The target was a bacterial GIY-YIG domain-containing protein, with this sequence: MSKWSDWRPFPDPRSGSYLSAPFGIGVYELRNRGTGELVLYGKSKNVARRMSSILPPPLGAGTRNNLAKREYVLKHLAEIDYRTMACADEAAALAAEANLRSSNKYRFPT

The starting design was a minibinder of 87 residues: SPVERALKKIYKVIDSNDVNTGDKKIAILSESRFSLEDLKEIVRELKKRYDDFPVNAVIGIFRAYNREMGVLSPKEFKELRRFALSQ

Modelled complex:
């Protein structure tokens, strides 16, 4: 049974922090610890790769599809937490993603 | 070699697909003082083994390692980053 990691501060690579996420299939989510708001979620075949696109400079670059998400994260960086769930297979990751989507509580729904 | 030993342990961590893998990777790397060429070799071997290589996450881990261990100058770290992104 897949389990969520503990919440961790979203990393600022400039301070020597790093993203600790699976190099494999799973889901992830971010929250604003200060407000309690869930910010975004996602599913990926490689969670670390997907989440690294959100990282602040010099590592993250952002794409058109995640620019607003990245801008929000960077503006509120000191208050952003993340957690991940390593999943056994695609079916488990899809089910986890569907549960997150159905909650409809995220600032940035996909 | 220290590179080969580190890779063997890193492969086990990645292949387990477990949470908190970055912490374990930093601990493994910190067992040795790696040169620029050592870290390039680690990148090459990881890219050979894993099709979907999360290069930016790995660069972040190397940055944390270097802040802790002080093995690379800023110029050398920029070269490592350029090398990793070119792979």
């Amino acid at each position: 049974m897949s389990k969520w990691s503990d919440w961790r501060p979203f990393p600022d690579p400039r301070s020597g922090s790093y993203l600790s996420a699976p190099f494999g299939i799973g889901v992830y989510e971010l929250r604003n610890r200060g407000t309690g708001e869930l910010v975004l979620y996602g599913k990926s075949k490689n969670v670390a790769r997907r989440m690294s696109s959100i990282l602040p400079p010099p590592l993250g670059a952002g794409t058109r599809n995640n620019l607003a998400k990245r801008e929000y994260v960077l503006k509120h960086l000191a208050e952003i937490d993340y957690r991940t769930m390593a999943c056994a297979d695609e079916a488990a990751a899809l089910a986890a993603e569907a549960n997150l989507r159905s909650s409809n509580k995220y600032r940035f729904p996909t | 070699s220290p590179v080969e030993r580190a890779l063997k342990k890193i492969y086990k961590v990645i292949d387990s697909n477990d949470v908190n893998t970055g912490d374990k990777k930093i601990a493994i790397l910190s067992e040795s003082r790696f040169s620029l060429e050592d870290l390039k070799e680690i990148v090459r071997e990881l890219k050979k083994r894993y099709d979907d290589f999360p290069v930016n996450a790995v660069i972040g881990i190397f940055r944390a390692y270097n802040r802790e261990m002080g093995v690379l100058s800023p110029k050398e770290f920029k070269e490592l980053r350029r090398f990793a992104l070119s792979q």

Let's begin with the site. A target loop running from Gly16 to Ile25 presented two aromatic side chains, Tyr18 and Phe23, along with backbone groups available for hydrogen bonding. The target also offered Arg8 on a strand, Ala48, Arg49 and Ser52 on a helix, and Pro58 and Leu59 on another loop. The starting binder gathered Ile14, Lys25, Pro54 and Val58 around target Phe23, and set Asp23, Ile26, Ile61 and Ala64 against target Tyr18.

Every structure and outcome here came from computed predictions of the interface, and no affinity was measured. Each round mutated the best design so far, which I'll call the reference, and was compared with it.

In round one, for the p.Asp23Thr/p.Ala64Leu variant, predicted binding deteriorated. Binder Asp23, in helix 2, had formed a salt bridge with target Arg8 and a hydrogen bond with target Tyr18, whose ring also met binder Ala64 in helix 4. Threonine removed the charge, and leucine added bulk beside that ring. Either could have mattered, but the variant could not be placed reliably on the target, so there were no new contacts to read.

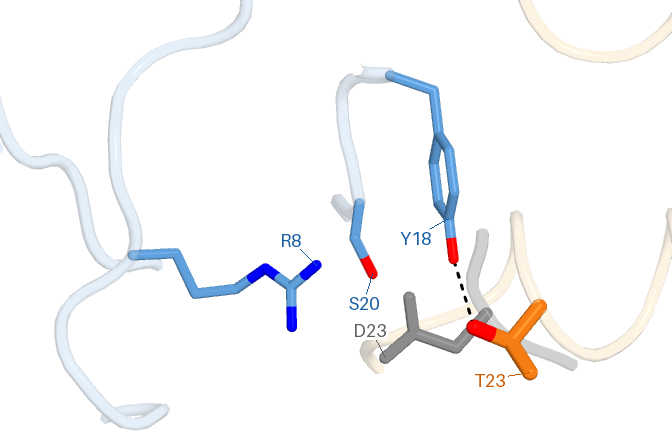
Binder mutation p.Asp23Thr is shown with the old side chain in gray, the new one in orange, and target Arg8, Tyr18 and Ser20 in blue. Only one of the repeated predictions is pictured each time, with dashes for its possible hydrogen bonds; a bond that most other predictions lack is treated as absent in the text.

After p.Asp23Ser/p.Ala57Leu, the binder was predicted to hold the target more loosely than the reference did. Serine also gave up the charge facing target Arg8. Binder Ala57, in helix 4, had only grazed target Ala48 and Ser52, and leucine may have needed more room than was available there. No dependable complex emerged, and the two effects could not be separated.

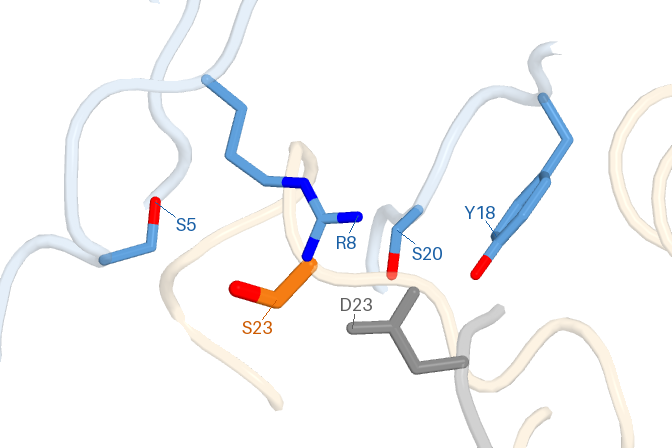
Binder p.Asp23Ser is overlaid on the earlier design's pose, beside target Ser5, Arg8, Tyr18 and Ser20.

Next came p.Ala57Pro alone, which seemed to hurt modelled binding. The alanine had little contact to lose, so think about the backbone. Proline lacks an amide hydrogen and restricts the shape of the chain, which may have disturbed this part of binder helix 4. That remained an inference, since the variant's position on the target was uncertain.

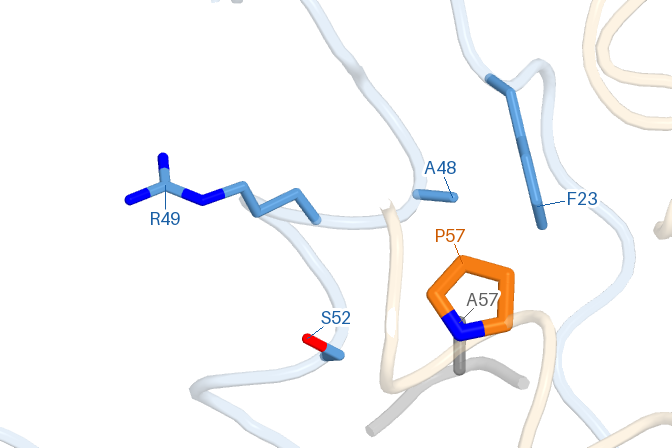
Binder p.Ala57Pro is overlaid on the earlier design's pose, near target Phe23, Ala48, Arg49 and Ser52.

With p.Asp23Glu/p.Asn56Lys applied, binding was expected to go down. Glutamate kept the charge facing target Arg8 but carried it one carbon farther out. Binder Asn56, in helix 4, had rested on target Leu59 and hydrogen-bonded to its backbone, an arrangement that a long, charged lysine might not reproduce. The prediction gave no trustworthy placement, and neither mutation could be singled out.

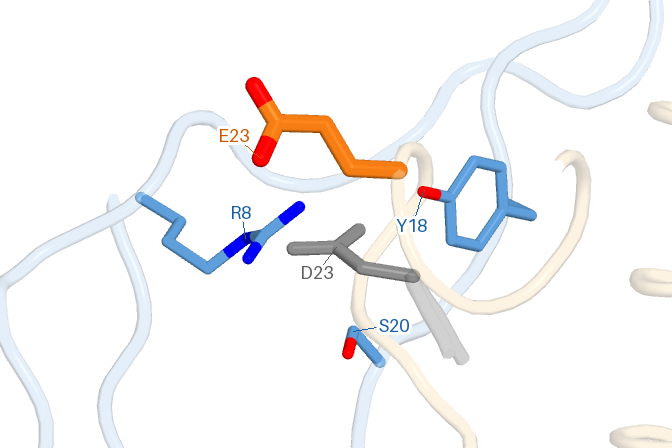
Binder p.Asp23Glu is superimposed on the earlier design's pose, with target Arg8, Tyr18 and Ser20.

Round five, p.Tyr11Phe, gave a binder computed as likely looser than the reference. Binder Tyr11 sat in helix 1 and had no lasting contact with the target, yet removing its hydroxyl left the binding arrangement unresolved. The contacts did not explain this result.

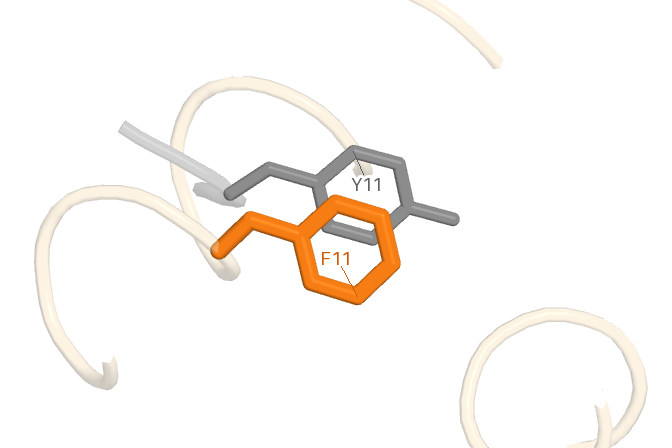
Binder p.Tyr11Phe is overlaid on the earlier design's pose, with no target residue close enough to draw.

For the p.Asp18Phe/p.Asp52Met variant, modelled binding probably weakened. Both were binder loop positions. Asp18 had merely brushed target Pro22, whereas Asp52 had made a salt bridge with target Arg49 and a backbone hydrogen bond to target Asn46. Methionine could not supply that charge pairing, which was one plausible cost, though the phenylalanine might also have contributed. No reliable complex was found, and the starting design remained the reference.

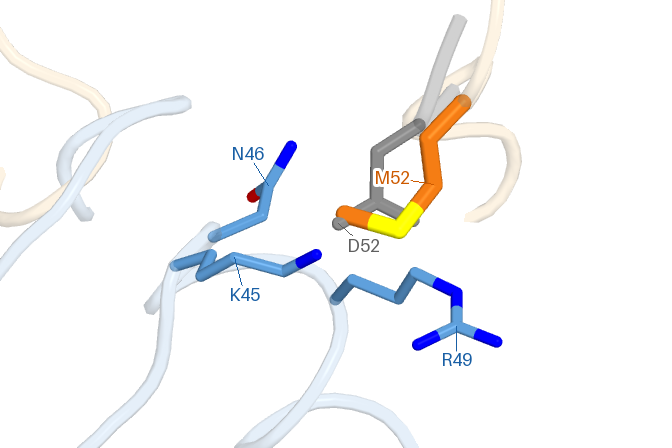
Binder p.Asp52Met is superimposed on the earlier design's pose, beside target Lys45, Asn46 and Arg49.

After p.Phe53Leu, the binder was predicted to hold on far more tightly than the reference. The phenylalanine in this binder loop had scarcely reached target Arg49. Leucine settled against target Phe23, and its backbone formed a hydrogen bond with Arg49. Elsewhere, binder Ala57 gained contact with target Phe23, while binder Ile61 lost its packing against target Tyr18. Notice that the smaller side chain made the fuller contact, perhaps because its branched shape let the loop sit closer than a broad, rigid ring had allowed. This variant became the reference.

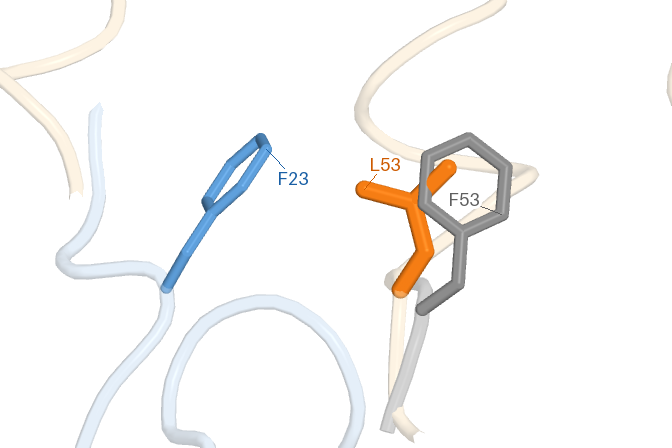
Binder p.Phe53Leu is shown with target Phe23.

On that background, p.Gly22Ala/p.Ala57Pro seemed to hurt predicted binding severely. Binder Gly22, in helix 2, had hydrogen-bonded through its backbone to target Ser20, and binder Ala57 had lain against target Phe23. The variant had no well-defined position on the target. Proline at 57 had already fared poorly alone, making it the natural suspect, although this pair did not isolate it.

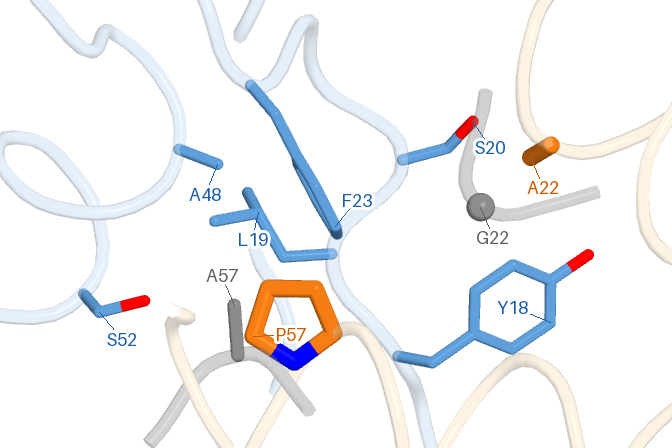
Binder p.Gly22Ala/p.Ala57Pro is shown among target Tyr18, Leu19, Ser20, Phe23, Ala48 and Ser52.

When p.Gly22Ala/p.Asn56Pro was applied, computed binding stayed roughly flat. Binder Ala22 leaned on target Tyr18 and Ser20, but without the glycine's hydrogen bond. Binder Pro56 met target Ser52 and gave up the asparagine's contacts with target Leu59. Both positions thus traded a hydrogen bond for packing. They might each have been neutral, or one might have offset the other, and the pair was not kept.

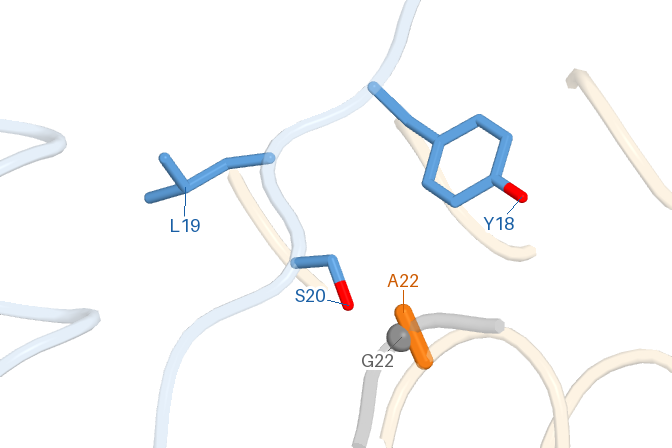
Binder p.Gly22Ala is shown beside target Tyr18, Leu19 and Ser20.

Round ten, p.Arg81Gln, left the binder likely far looser than the reference, according to the prediction. Binder Arg81, in helix 5, had made only glancing contact with target Pro58 and Leu59, and the glutamine variant could not be positioned with confidence. Such light contact did not account for so large a loss. Perhaps the arginine's charge or length supported the binder in some other way.

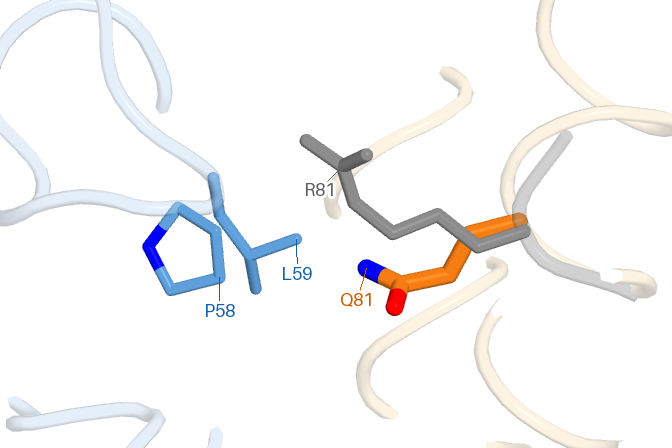
Binder p.Arg81Gln is overlaid on the earlier design's pose, near target Pro58 and Leu59.

For the p.Ala57Arg variant, predicted binding deteriorated sharply. A methyl group lying against target Phe23 became a long, charged side chain, and no convincing complex remained. Leucine, proline and arginine at binder position 57 had now all appeared in poorer designs, the leucine alongside another mutation. A reasonable reading was that this spot suited a small residue comfortable in a helix.

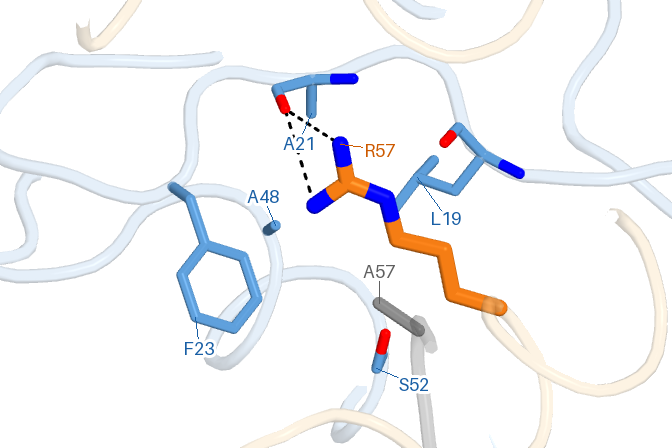
Binder p.Ala57Arg is shown with target Leu19, Ala21, Phe23, Ala48 and Ser52.

After p.Lys25Ile/p.Asn56Pro, the modelled binder gripped the target far more tightly than the reference did. In binder helix 2, Ile25 lay against target Phe23 as the lysine had, but offered the ring a compact, uncharged surface. Binder Pro56 lost the asparagine's hydrogen bond while touching both Ser52 and Leu59 of the target. Binder Val19 also gained contact with target Pro22, and target Phe23 picked up binder Thr21 while losing binder Ala57.

Why might this have helped? Isoleucine suits an aromatic neighbour, and proline can steady the beginning of a helix, even where it is poorly tolerated one residue farther in. The earlier pair containing Pro56 had been neutral, which pointed toward Ile25, but neither mutation was tested alone. Both were carried forward with Leu53 as the new reference.

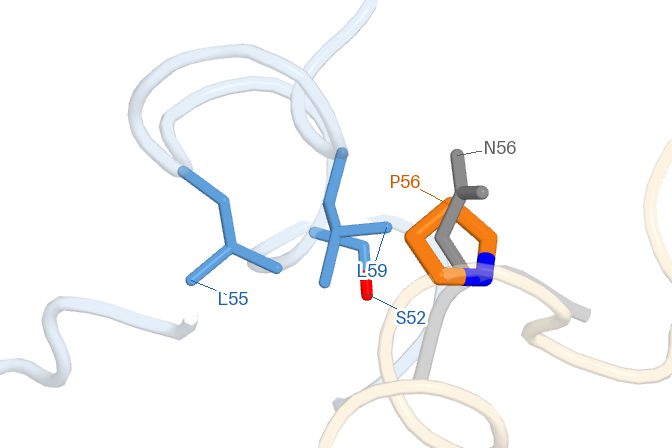
Binder p.Asn56Pro is shown beside target Ser52, Leu55 and Leu59.

The next mutation, p.Pro54Asn, seemed to harm computed binding. In its loop, binder Pro54 had nestled against target Phe23, Ala48 and Arg49. Asparagine stayed against Ala48 and Arg49 and added hydrogen bonds to the target's Ala48 backbone and Ser52, but both it and binder Ile25 lost Phe23. The added hydrogen bonds apparently did not repay the loss of proline's nonpolar surface or its rigidity.

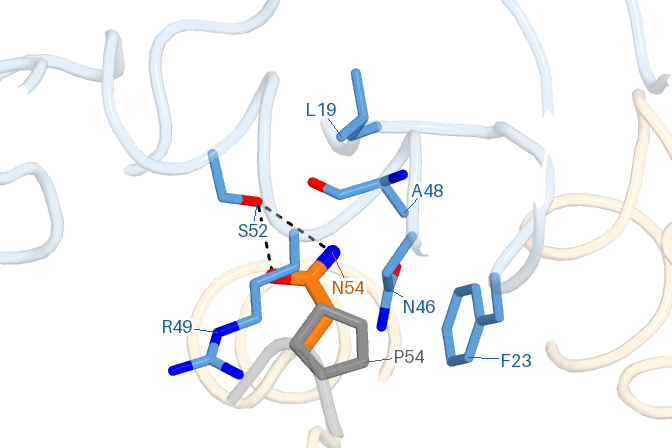
Binder p.Pro54Asn is shown among target Leu19, Phe23, Asn46, Ala48, Arg49 and Ser52.

With p.Gly22Asn/p.Arg81Trp in place, binding was predicted to fall. Binder Asn22 kept the backbone hydrogen bond to target Ser20, added one to the backbone of target Leu19, and fitted against the target loop from Tyr18 to Ser20. Binder Trp81 lay on target Pro58 and Leu59, while binder Ile25 slipped off target Phe23. Both mutated positions gained contact, so the contacts offered no clear explanation. Losing Arg81 may have mattered again, but strain at position 22 was also possible.

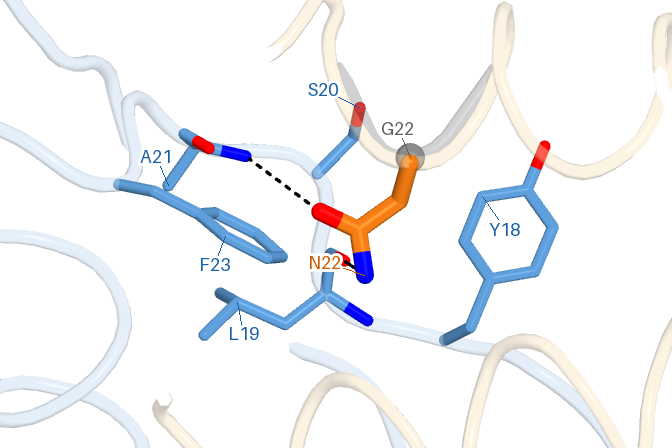
Binder p.Gly22Asn is shown with target Tyr18, Leu19, Ser20, Ala21 and Phe23.

Round fifteen, p.Asp23Thr on its own, produced a binder predicted to be about on par with the reference. Threonine lost the salt bridge to target Arg8 and the packing against target Tyr18. It kept the hydrogen bonds to target Tyr18 and Ser20, however, and added a side-chain bond to Ser20, which may have compensated. Binder Ile25 again lost target Phe23. The salt bridge therefore looked dispensable here, and round one's loss may have reflected Leu64 or the different background. The reference stayed as it was.

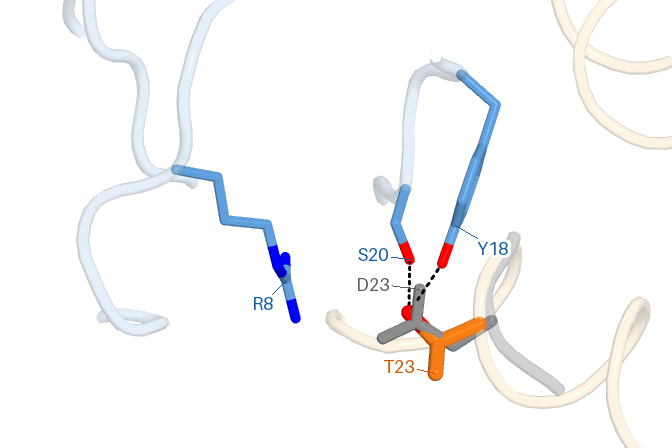
Binder p.Asp23Thr is shown beside target Arg8, Tyr18 and Ser20.

For the p.Asp18Ser variant, modelled binding probably persisted much as before. Aspartate and serine alike only skimmed target Ala21 and Pro22, so this binder loop position appeared to have little need of its charge. The mutation was not adopted.

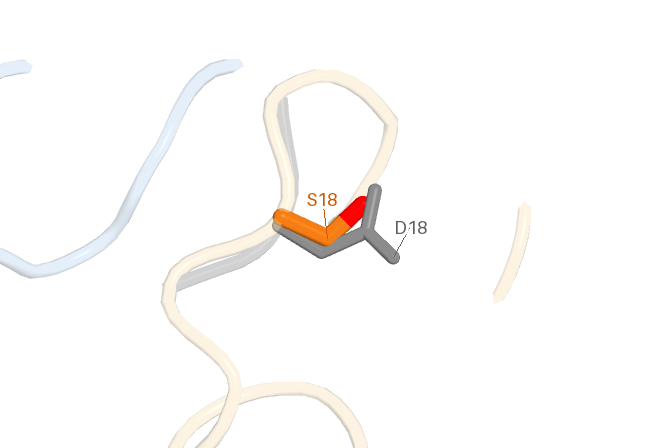
Binder p.Asp18Ser is shown with no target residue near enough to draw.

After p.Val19Tyr, the binder was expected to hold on about as tightly as the reference. Valine, in the same binder loop, had touched target Ser5, Pro22 and Met85. Tyrosine kept Ser5 and Pro22 but lost Met85. There seemed to be room for a ring without any reward for it, and valine stayed.

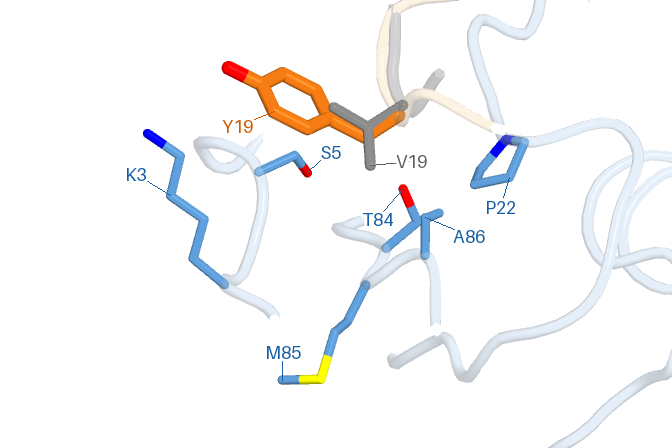
Binder p.Val19Tyr is shown among target Lys3, Ser5, Pro22, Thr84, Met85 and Ala86.

The pair p.Asn20Asp/p.Ile61Phe seemed to matter little for predicted binding. Binder loop position 20 stayed at the fringe of target Ser20. In helix 4, binder Phe61 pressed against target Tyr18 and Phe23, which the isoleucine had hardly reached. Meanwhile binder Val19 lost target Pro22 and binder Ile25 lost target Phe23, so packing may simply have been redistributed. Neither mutation was retained.

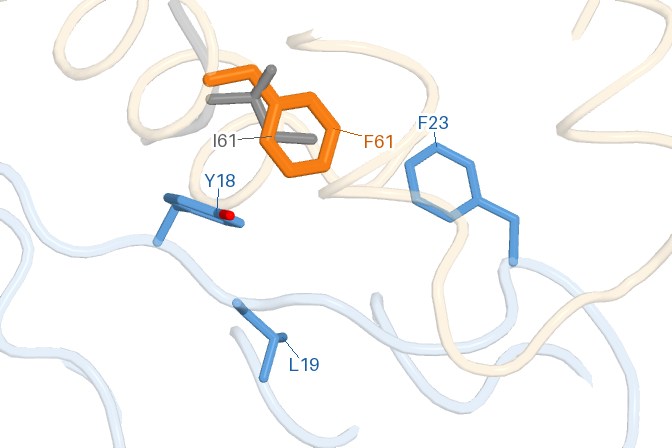
Binder p.Ile61Phe is shown with target Tyr18, Leu19 and Phe23.

The best design overall was therefore the one from round twelve, carrying p.Lys25Ile/p.Phe53Leu/p.Asn56Pro. Its interface was modelled with confidence, and its predicted binding was far better than that of the starting design.

Here is its sequence: SPVERALKKIYKVIDSNDVNTGDKIIAILSESRFSLEDLKEIVRELKKRYDDLPVPAVIGIFRAYNREMGVLSPKEFKELRRFALSQ

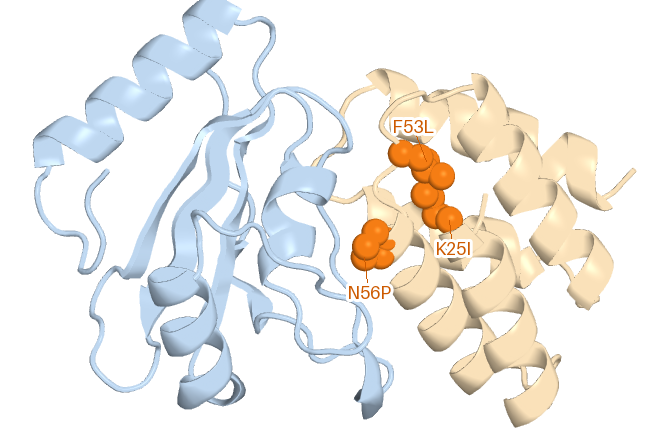
The whole final complex is shown with the target in pale blue, the binder in pale orange, and the side chains that differ from the start as orange spheres.

So what did this target want from a binder? Above all, the predictions favored compact, largely nonpolar side chains around target Phe23, supplied by binder Ile14, Thr21, Ile25, Leu53, Pro54 and Val58. The evidence was most direct for leucine at 53 and proline at 54. Isoleucine at 25 was favored together with proline at 56, which faced target Ser52 and Leu59.

Around that patch, binder Ile26 and Ala64 covered target Tyr18, and binder Ile59 met target Leu59. Hydrogen bonds ran from binder Asn17 to the backbone of target Gly24, Ile25 and Cys87, from binder Gly22 to target Ser20, and from binder Asp52 to target Asn46 and Arg49, though none of these positions was tested alone. Binder position 23 accepted either aspartate or threonine in the best design, both hydrogen-bonding to target Tyr18, and binder positions 18 and 19 tolerated serine and tyrosine respectively.

As for what to avoid, the predictions went against bulk or proline at binder position 57, against trading Pro54 for a polar asparagine, and against replacing binder Tyr11 or Arg81, however little those two touched the target. They favored a close fit around target Phe23, and extra contacts alone were no assurance of better predicted binding.